The target is a ChsH2 C-terminal OB-fold domain-containing protein from Verticiella, and the sequence shown may be a single domain of it. Its binding site is a stretch of strands bordered by loops, mixing hydrophobic side chains with polar and acidic ones.

Target sequence: MTQPADPVQPAMYVDAGDGTLDLLFLECGHCGSLSFPASAYGCRQCGAPAEAGRTARRPGRARLRQFATVHQNLSPALPAPYVVGELELAPGLVEEGVLGVADEAGLQPGMAMRAVPVTTADGRYACRFVPAGEAA

The starting design is a 71-residue minibinder: DDDDDYLVGIFHRVGNLTVLFLRYGDRVWVKVDNRIVEIDELEWRSRNEAIVRFEYDGRTYRYPVRFRRLQ

Here is the predicted structure of the unmutated complex.
């Protein structure tokens, strides 16, 4: 029987089954704010402990803020060149991620991005962010 | 150690200066304005946290950095 592929970071995202990823957040039980990832130690807004919240699964939508191309071969797992983006996953909730693009052409600050799976050499899936028109 | 093999850094802005911290294993790089800057001192506070000291344009910078791996 074939097993489903595993995520590289199971606390952070899950395959949505439609060619995109959902992201896993900690939703605070006190103030309702989202923190990332779902395994966060507590609420980023009010400081409530993680035990007062719950996992909230949301479509992997983001707004692109800054981005930069890394031209150096720093890791065999992520060959240069690659583009790193600063991604707003929710209002005021910013995380860095790898963009699933060949270069910075067509990227603009503020553009809508979507998390998508990319198969790694070991058969698991990783997360990349692509322009939302390419995912949707 | 699989947590230390790679990372996406942290963007930081000081005025018009954009700083990106990158990591592979125990090695850390600082990218400033598309240039890799030599690090003067690297002090690990935990598996994923370090104090990074570097000089740029005649000034000394010292940042606490928490590395993440969203990939």

Initially, binder F11 lies across the target's strands around A68 and V84. Binder L22, Y24 and W29 gather at target L74, while the binder's C-terminal tail reaches target Y13, F36, C127 and F129.

All structures and binding outcomes here come from computer prediction rather than measurement. Each mutant is compared with the baseline, the best design up to that point.

## Mutant D5N

Binder D5 sits in the N-terminal loop without lasting target contact. Is D5N predicted to make the binder stickier?

No, about equally sticky. The asparagine also stays clear of the target, so the charge here probably matters little. Binder L70 loses touch with target M12 at no evident cost.

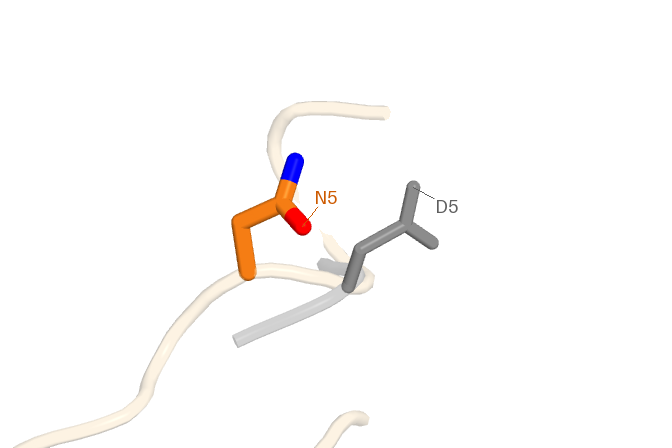
D5N has no target residue close enough to draw; close-ups show the old side chain in gray, the new in orange and target residues in blue. The close-ups each come from a single predicted structure, whose polar contacts are dashed; the text follows the consensus of the predictions, so the two can differ.

## Mutant R69Y

In the binder's tail, R69 hydrogen-bonds through its backbone to target Q9. Would R69Y make predicted binding worse or better?

Neither. Tyrosine keeps the bond, and binder L7 picks up target L74. A backbone interaction can survive a very different side chain, which likely explains the tolerance.

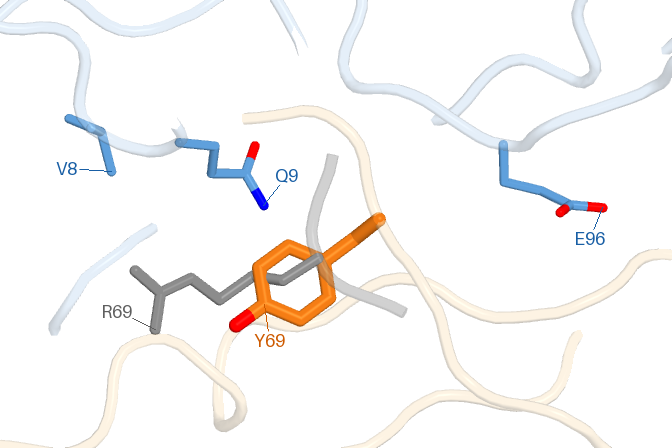
R69Y with target V8, Q9 and E96.

## Mutant V8Y

Binder V8, in the first strand, rests against target V84, E96 and G97. Does V8Y impair modelled binding?

No, it improves it, and V8Y enters the baseline. Surprisingly, the tyrosine holds no consistent target contact. Instead, binder L7 meets target Y82, binder L20 meets target V84, and binder R68 hydrogen-bonds to the backbone of target V94, while binder L70 leaves target M12 and F36. The benefit seems indirect: the bulky ring may make the binder settle differently.

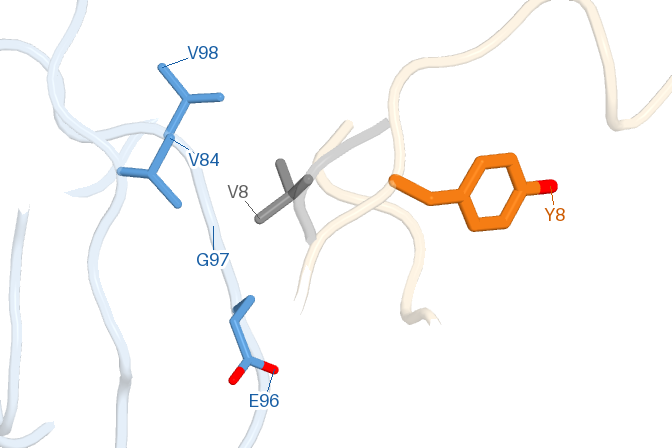
V8Y with target V84, E96, G97 and V98.

## Mutant Y24Q

Y24, in the binder's second strand, lies against S75 and P76 in a target loop. Is Y24Q expected to make the binder stickier?

No, less sticky. Glutamine keeps S75 but loses P76, and binder R13 parts from target Q66. Aromatic rings stack well against proline, and a flexible, polar side chain is probably a poor replacement for that flat surface.

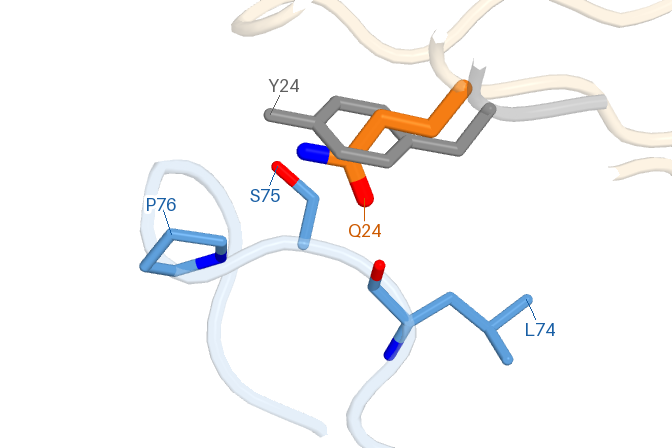
Y24Q with target L74, S75 and P76.

## Mutant G9K

Binder G9, in the first strand, only grazes target E96. Would G9K leave the binder worse or better at binding in the prediction?

Much worse, even though the lysine forms a salt bridge with E96. Binder F11, R13 and L20 lose their contacts with target E96, Q66 and V84, respectively. The tail finds new ones, with binder R68, L70 and Q71 reaching target M12, V98 and A126. Making room for a long side chain where glycine has none plausibly disturbs the strands' fit by more than a charge pair can repay.

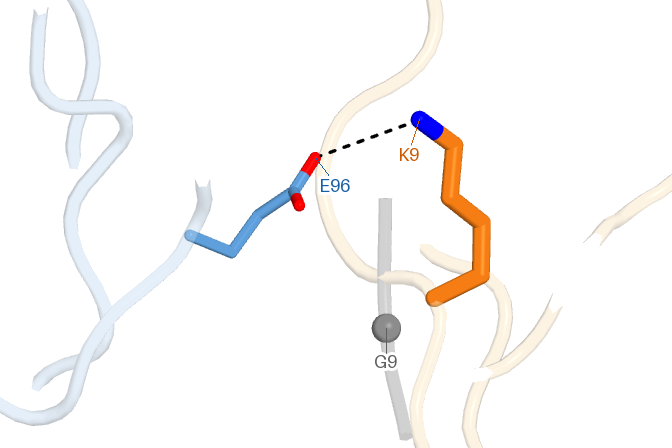
G9K with target E96.

## Mutant N34G

N34, in a binder loop, brushes target T69. Does N34G impair computed binding?

No, binding is left intact. Glycine has no regular contact with the target, suggesting that the asparagine's light touch contributes little in this baseline.

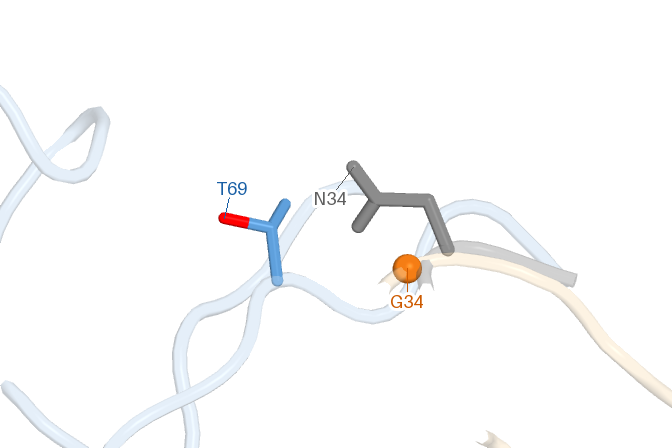
N34G with target T69.

## Mutant Q71I

The binder's last residue, Q71, makes a backbone hydrogen bond to target Y13. Is Q71I predicted to make the binder stickier?

Yes, far stickier, and Q71I joins V8Y in the baseline. Isoleucine nestles among target M12, Y13, F36, E95, C127 and F129, and its backbone bonds to that of target E96. Binder Y6 and L70 gain contact with target Q9, the latter through a backbone hydrogen bond, and binder R69 meets target M12.

This largely aromatic and sulfur-containing pocket is the one binder L70 occupies in the starting design. The tail apparently shifts to bury the new hydrophobic side chain there, a role that suits polar glutamine poorly.

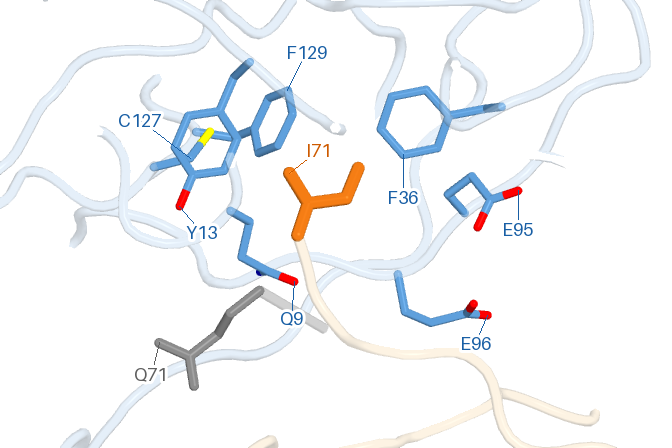
Q71I, with the old binder laid onto the new pose, beside target Q9, Y13, F36, E95, E96, C127 and F129.

## Mutant N34S

In this baseline, the binder's loop residue N34 has no persistent target contact. Would N34S make modelled binding worse or better?

Neither. Serine does not engage the target either. As with glycine, shortening this side chain appears to remove nothing important.

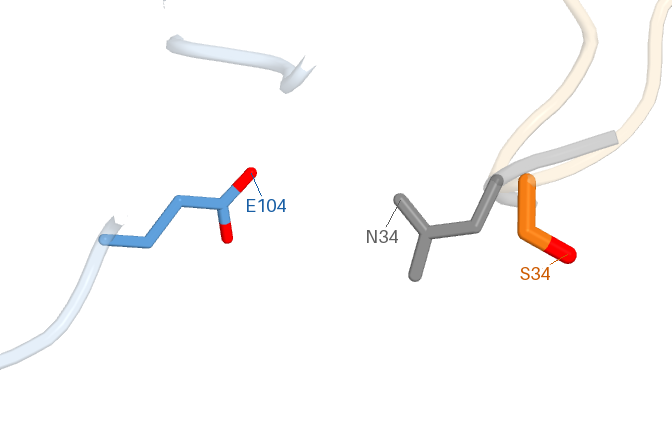
N34S with target E104.

## Mutant N48Y

N48 lies in another binder loop, away from the target. Does N48Y impair predicted binding?

No, it stays about the same. The tyrosine finds no partner, and an aromatic ring presumably adds little without a surface to cover.

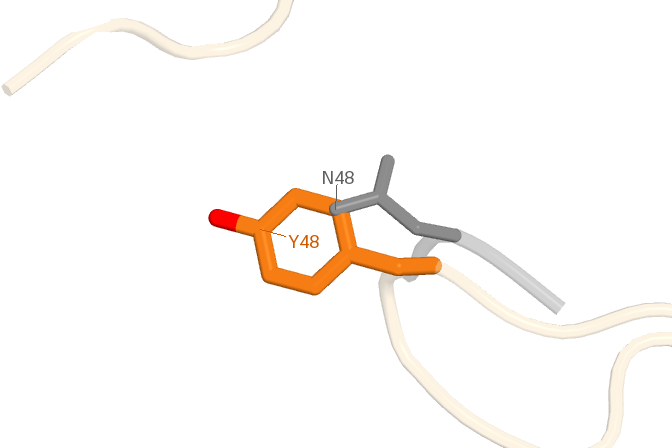
N48Y, with no target residue near enough to draw.

## Mutant Y24F

Binder Y24 now leans on target L74, S75 and P76 from the second strand. Is Y24F expected to make the binder stickier?

No, about equally sticky, so tyrosine stays. Phenylalanine preserves the same contacts. Together with the loss seen for glutamine, this suggests that the ring does the work and the hydroxyl is dispensable.

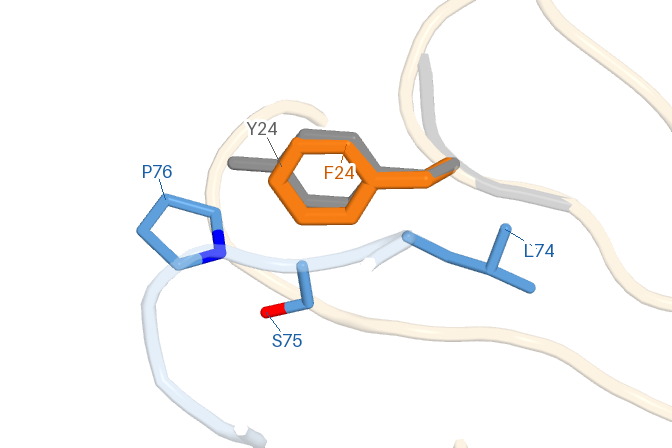
Y24F with target L74, S75 and P76.

## Mutant R68M

R68, in the binder's tail, forms a salt bridge with target E96 and hydrogen-bonds to the backbone of target V94. Would R68M make computed binding worse or better?

Worse. Methionine loses both interactions and merely skims target E95. It has much of arginine's length but neither its charge nor its hydrogen-bond donors, which are likely what this acidic stretch rewards.

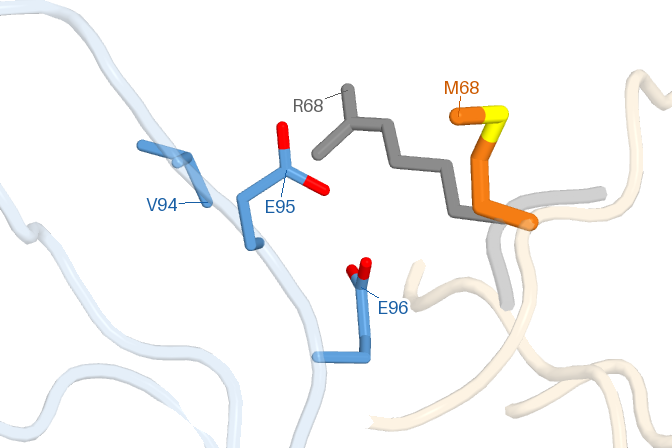
R68M with target V94, E95 and E96.

## Mutant I71V

At the binder's tip, I71 touches target M12, Y13, F36, E95, C127 and F129, with a backbone bond to target E96. Does I71V impair modelled binding?

No, binding is left intact, and the baseline keeps isoleucine. Valine gives up M12 and E95 but retains the rest, including the backbone bond. A slightly smaller branched hydrophobic residue seems sufficient to fill the heart of the pocket.

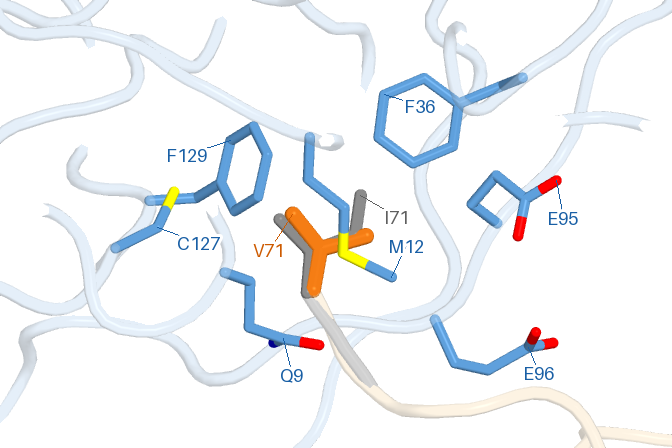
I71V with target Q9, M12, F36, E95, E96, C127 and F129.

## Mutant K31F

K31, in the binder's third strand, contacts target A68 and hydrogen-bonds to the backbone of target T69. Is K31F predicted to make the binder stickier?

Yes, stickier, and K31F is carried forward. Phenylalanine settles against target V70 and L74, a greasy surface that probably suits a ring better than a charged chain. Binder N34 takes over the T69 bond, and both it and binder L20 reach target A68, which may compensate for the missing lysine. The improvement comes despite binder L7 and Y24 leaving target L74, and binder F11 losing its backbone bond to target E96.

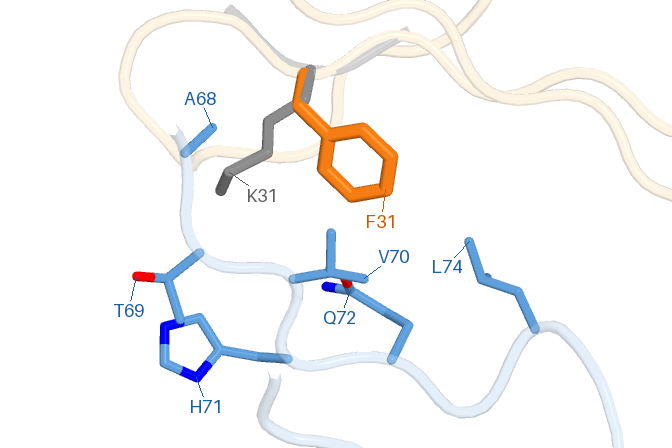
K31F with target A68, T69, V70, H71, Q72 and L74.

## Mutant E41R

Binder E41, in the fourth strand, does not engage the target. Would E41R make predicted binding worse or better?

Neither. Arginine makes no sustained contact either, so the reversed charge is probably too remote to matter.

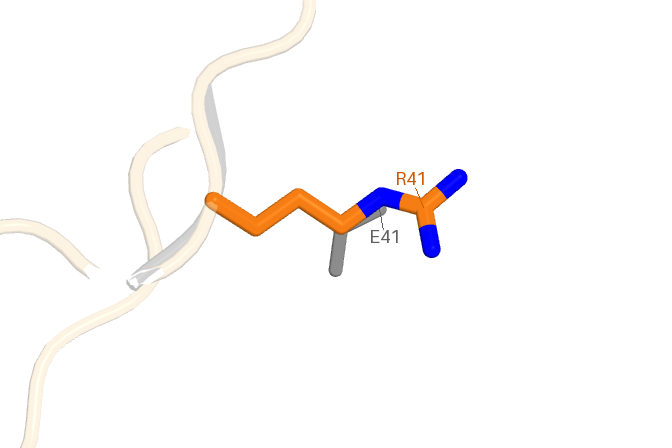
E41R, with no target residue within drawing range.

## Mutant I36R

I36, in a binder loop, rests against target Q72. Does I36R impair computed binding?

No, it is essentially unchanged. Arginine barely reaches Q72, suggesting that close packing against this polar loop residue contributes little.

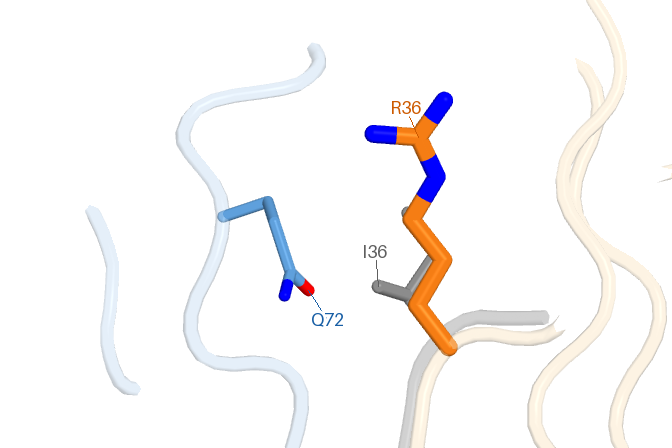
I36R with target Q72.

## Mutant I10V

Binder I10, in the first strand, has only a faint contact with target E96. Is I10V expected to make the binder stickier?

No, about equally sticky. Valine touches E96 just as lightly. Both residues are branched and well suited to strands, so the substitution probably changes little.

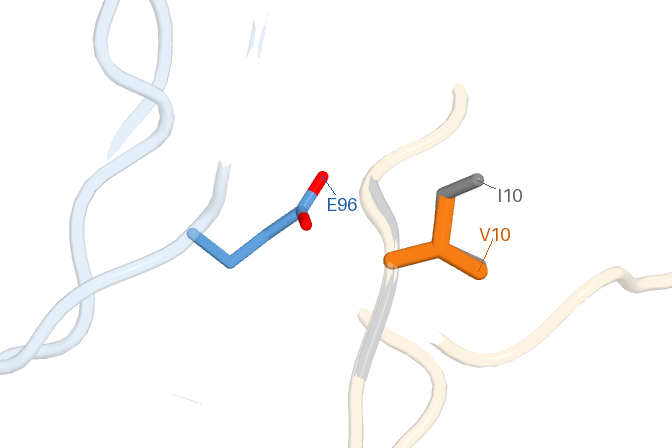
I10V with target E96.

## Mutant L70K

In the binder's tail, L70 lies against target V84 and E96 and makes a backbone hydrogen bond to target Q9. Would L70K make modelled binding worse or better?

Much worse. The backbone bond survives, but lysine moves to target L78, G97 and V98 and forms no salt bridge with E96. Binder L20 loses target V84, and binder F31 loses target V70. Putting a charge in these hydrophobic surroundings is likely costly and appears to loosen packing well beyond the tail.

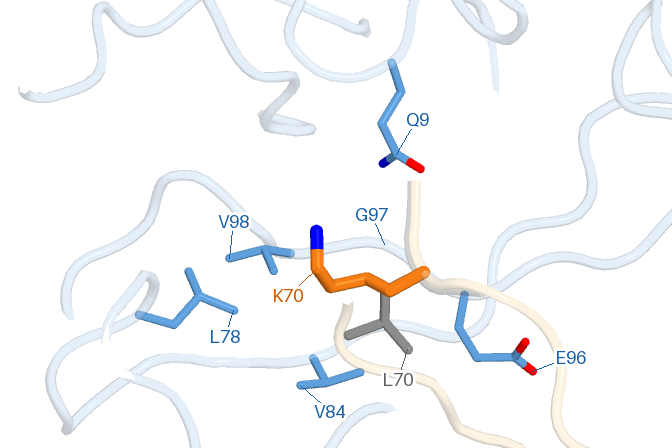
L70K with target Q9, L78, V84, E96, G97 and V98.

## What this target wants

The best design overall is V8Y/K31F/Q71I. It is predicted to bind far better than the starting design, with a confidently modelled interface.

Final sequence: DDDDDYLYGIFHRVGNLTVLFLRYGDRVWVFVDNRIVEIDELEWRSRNEAIVRFEYDGRTYRYPVRFRRLI

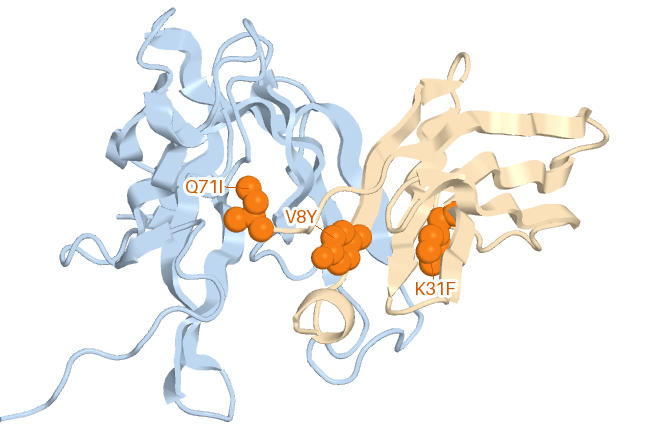
The final complex, with the target in pale blue, the binder in pale orange and side chains that differ from the start as orange spheres.

The predictions favor a tail that combines hydrophobic anchors with a positive charge. Binder position 71 wants isoleucine or valine for the pocket formed by target Y13, F36, C127 and F129. Binder position 70 fares much better with leucine, against target V84, than with lysine. Binder position 68 favors arginine beside target E95 and E96.

On the binder's strands, the predictions favor aromatic rings: phenylalanine at 31 against target V70 and L74, and tyrosine or phenylalanine at 24 against target S75 and P76. Tyrosine at binder position 8 also helps, apparently indirectly. Binder F11, L20, L22 and W29 supply further hydrophobic packing, though no mutant tests their importance.

The substitutions tried at binder positions 5, 10, 34, 36, 41, 48 and 69 make little predicted difference, although N34 is varied only before it gains its bond to target T69. The changes to avoid are removing the ring at binder position 24, removing the charge at 68, and placing lysine at 9 or 70. Near target E96, a positive charge is favored only where it appears to fit without disturbing the surrounding packing.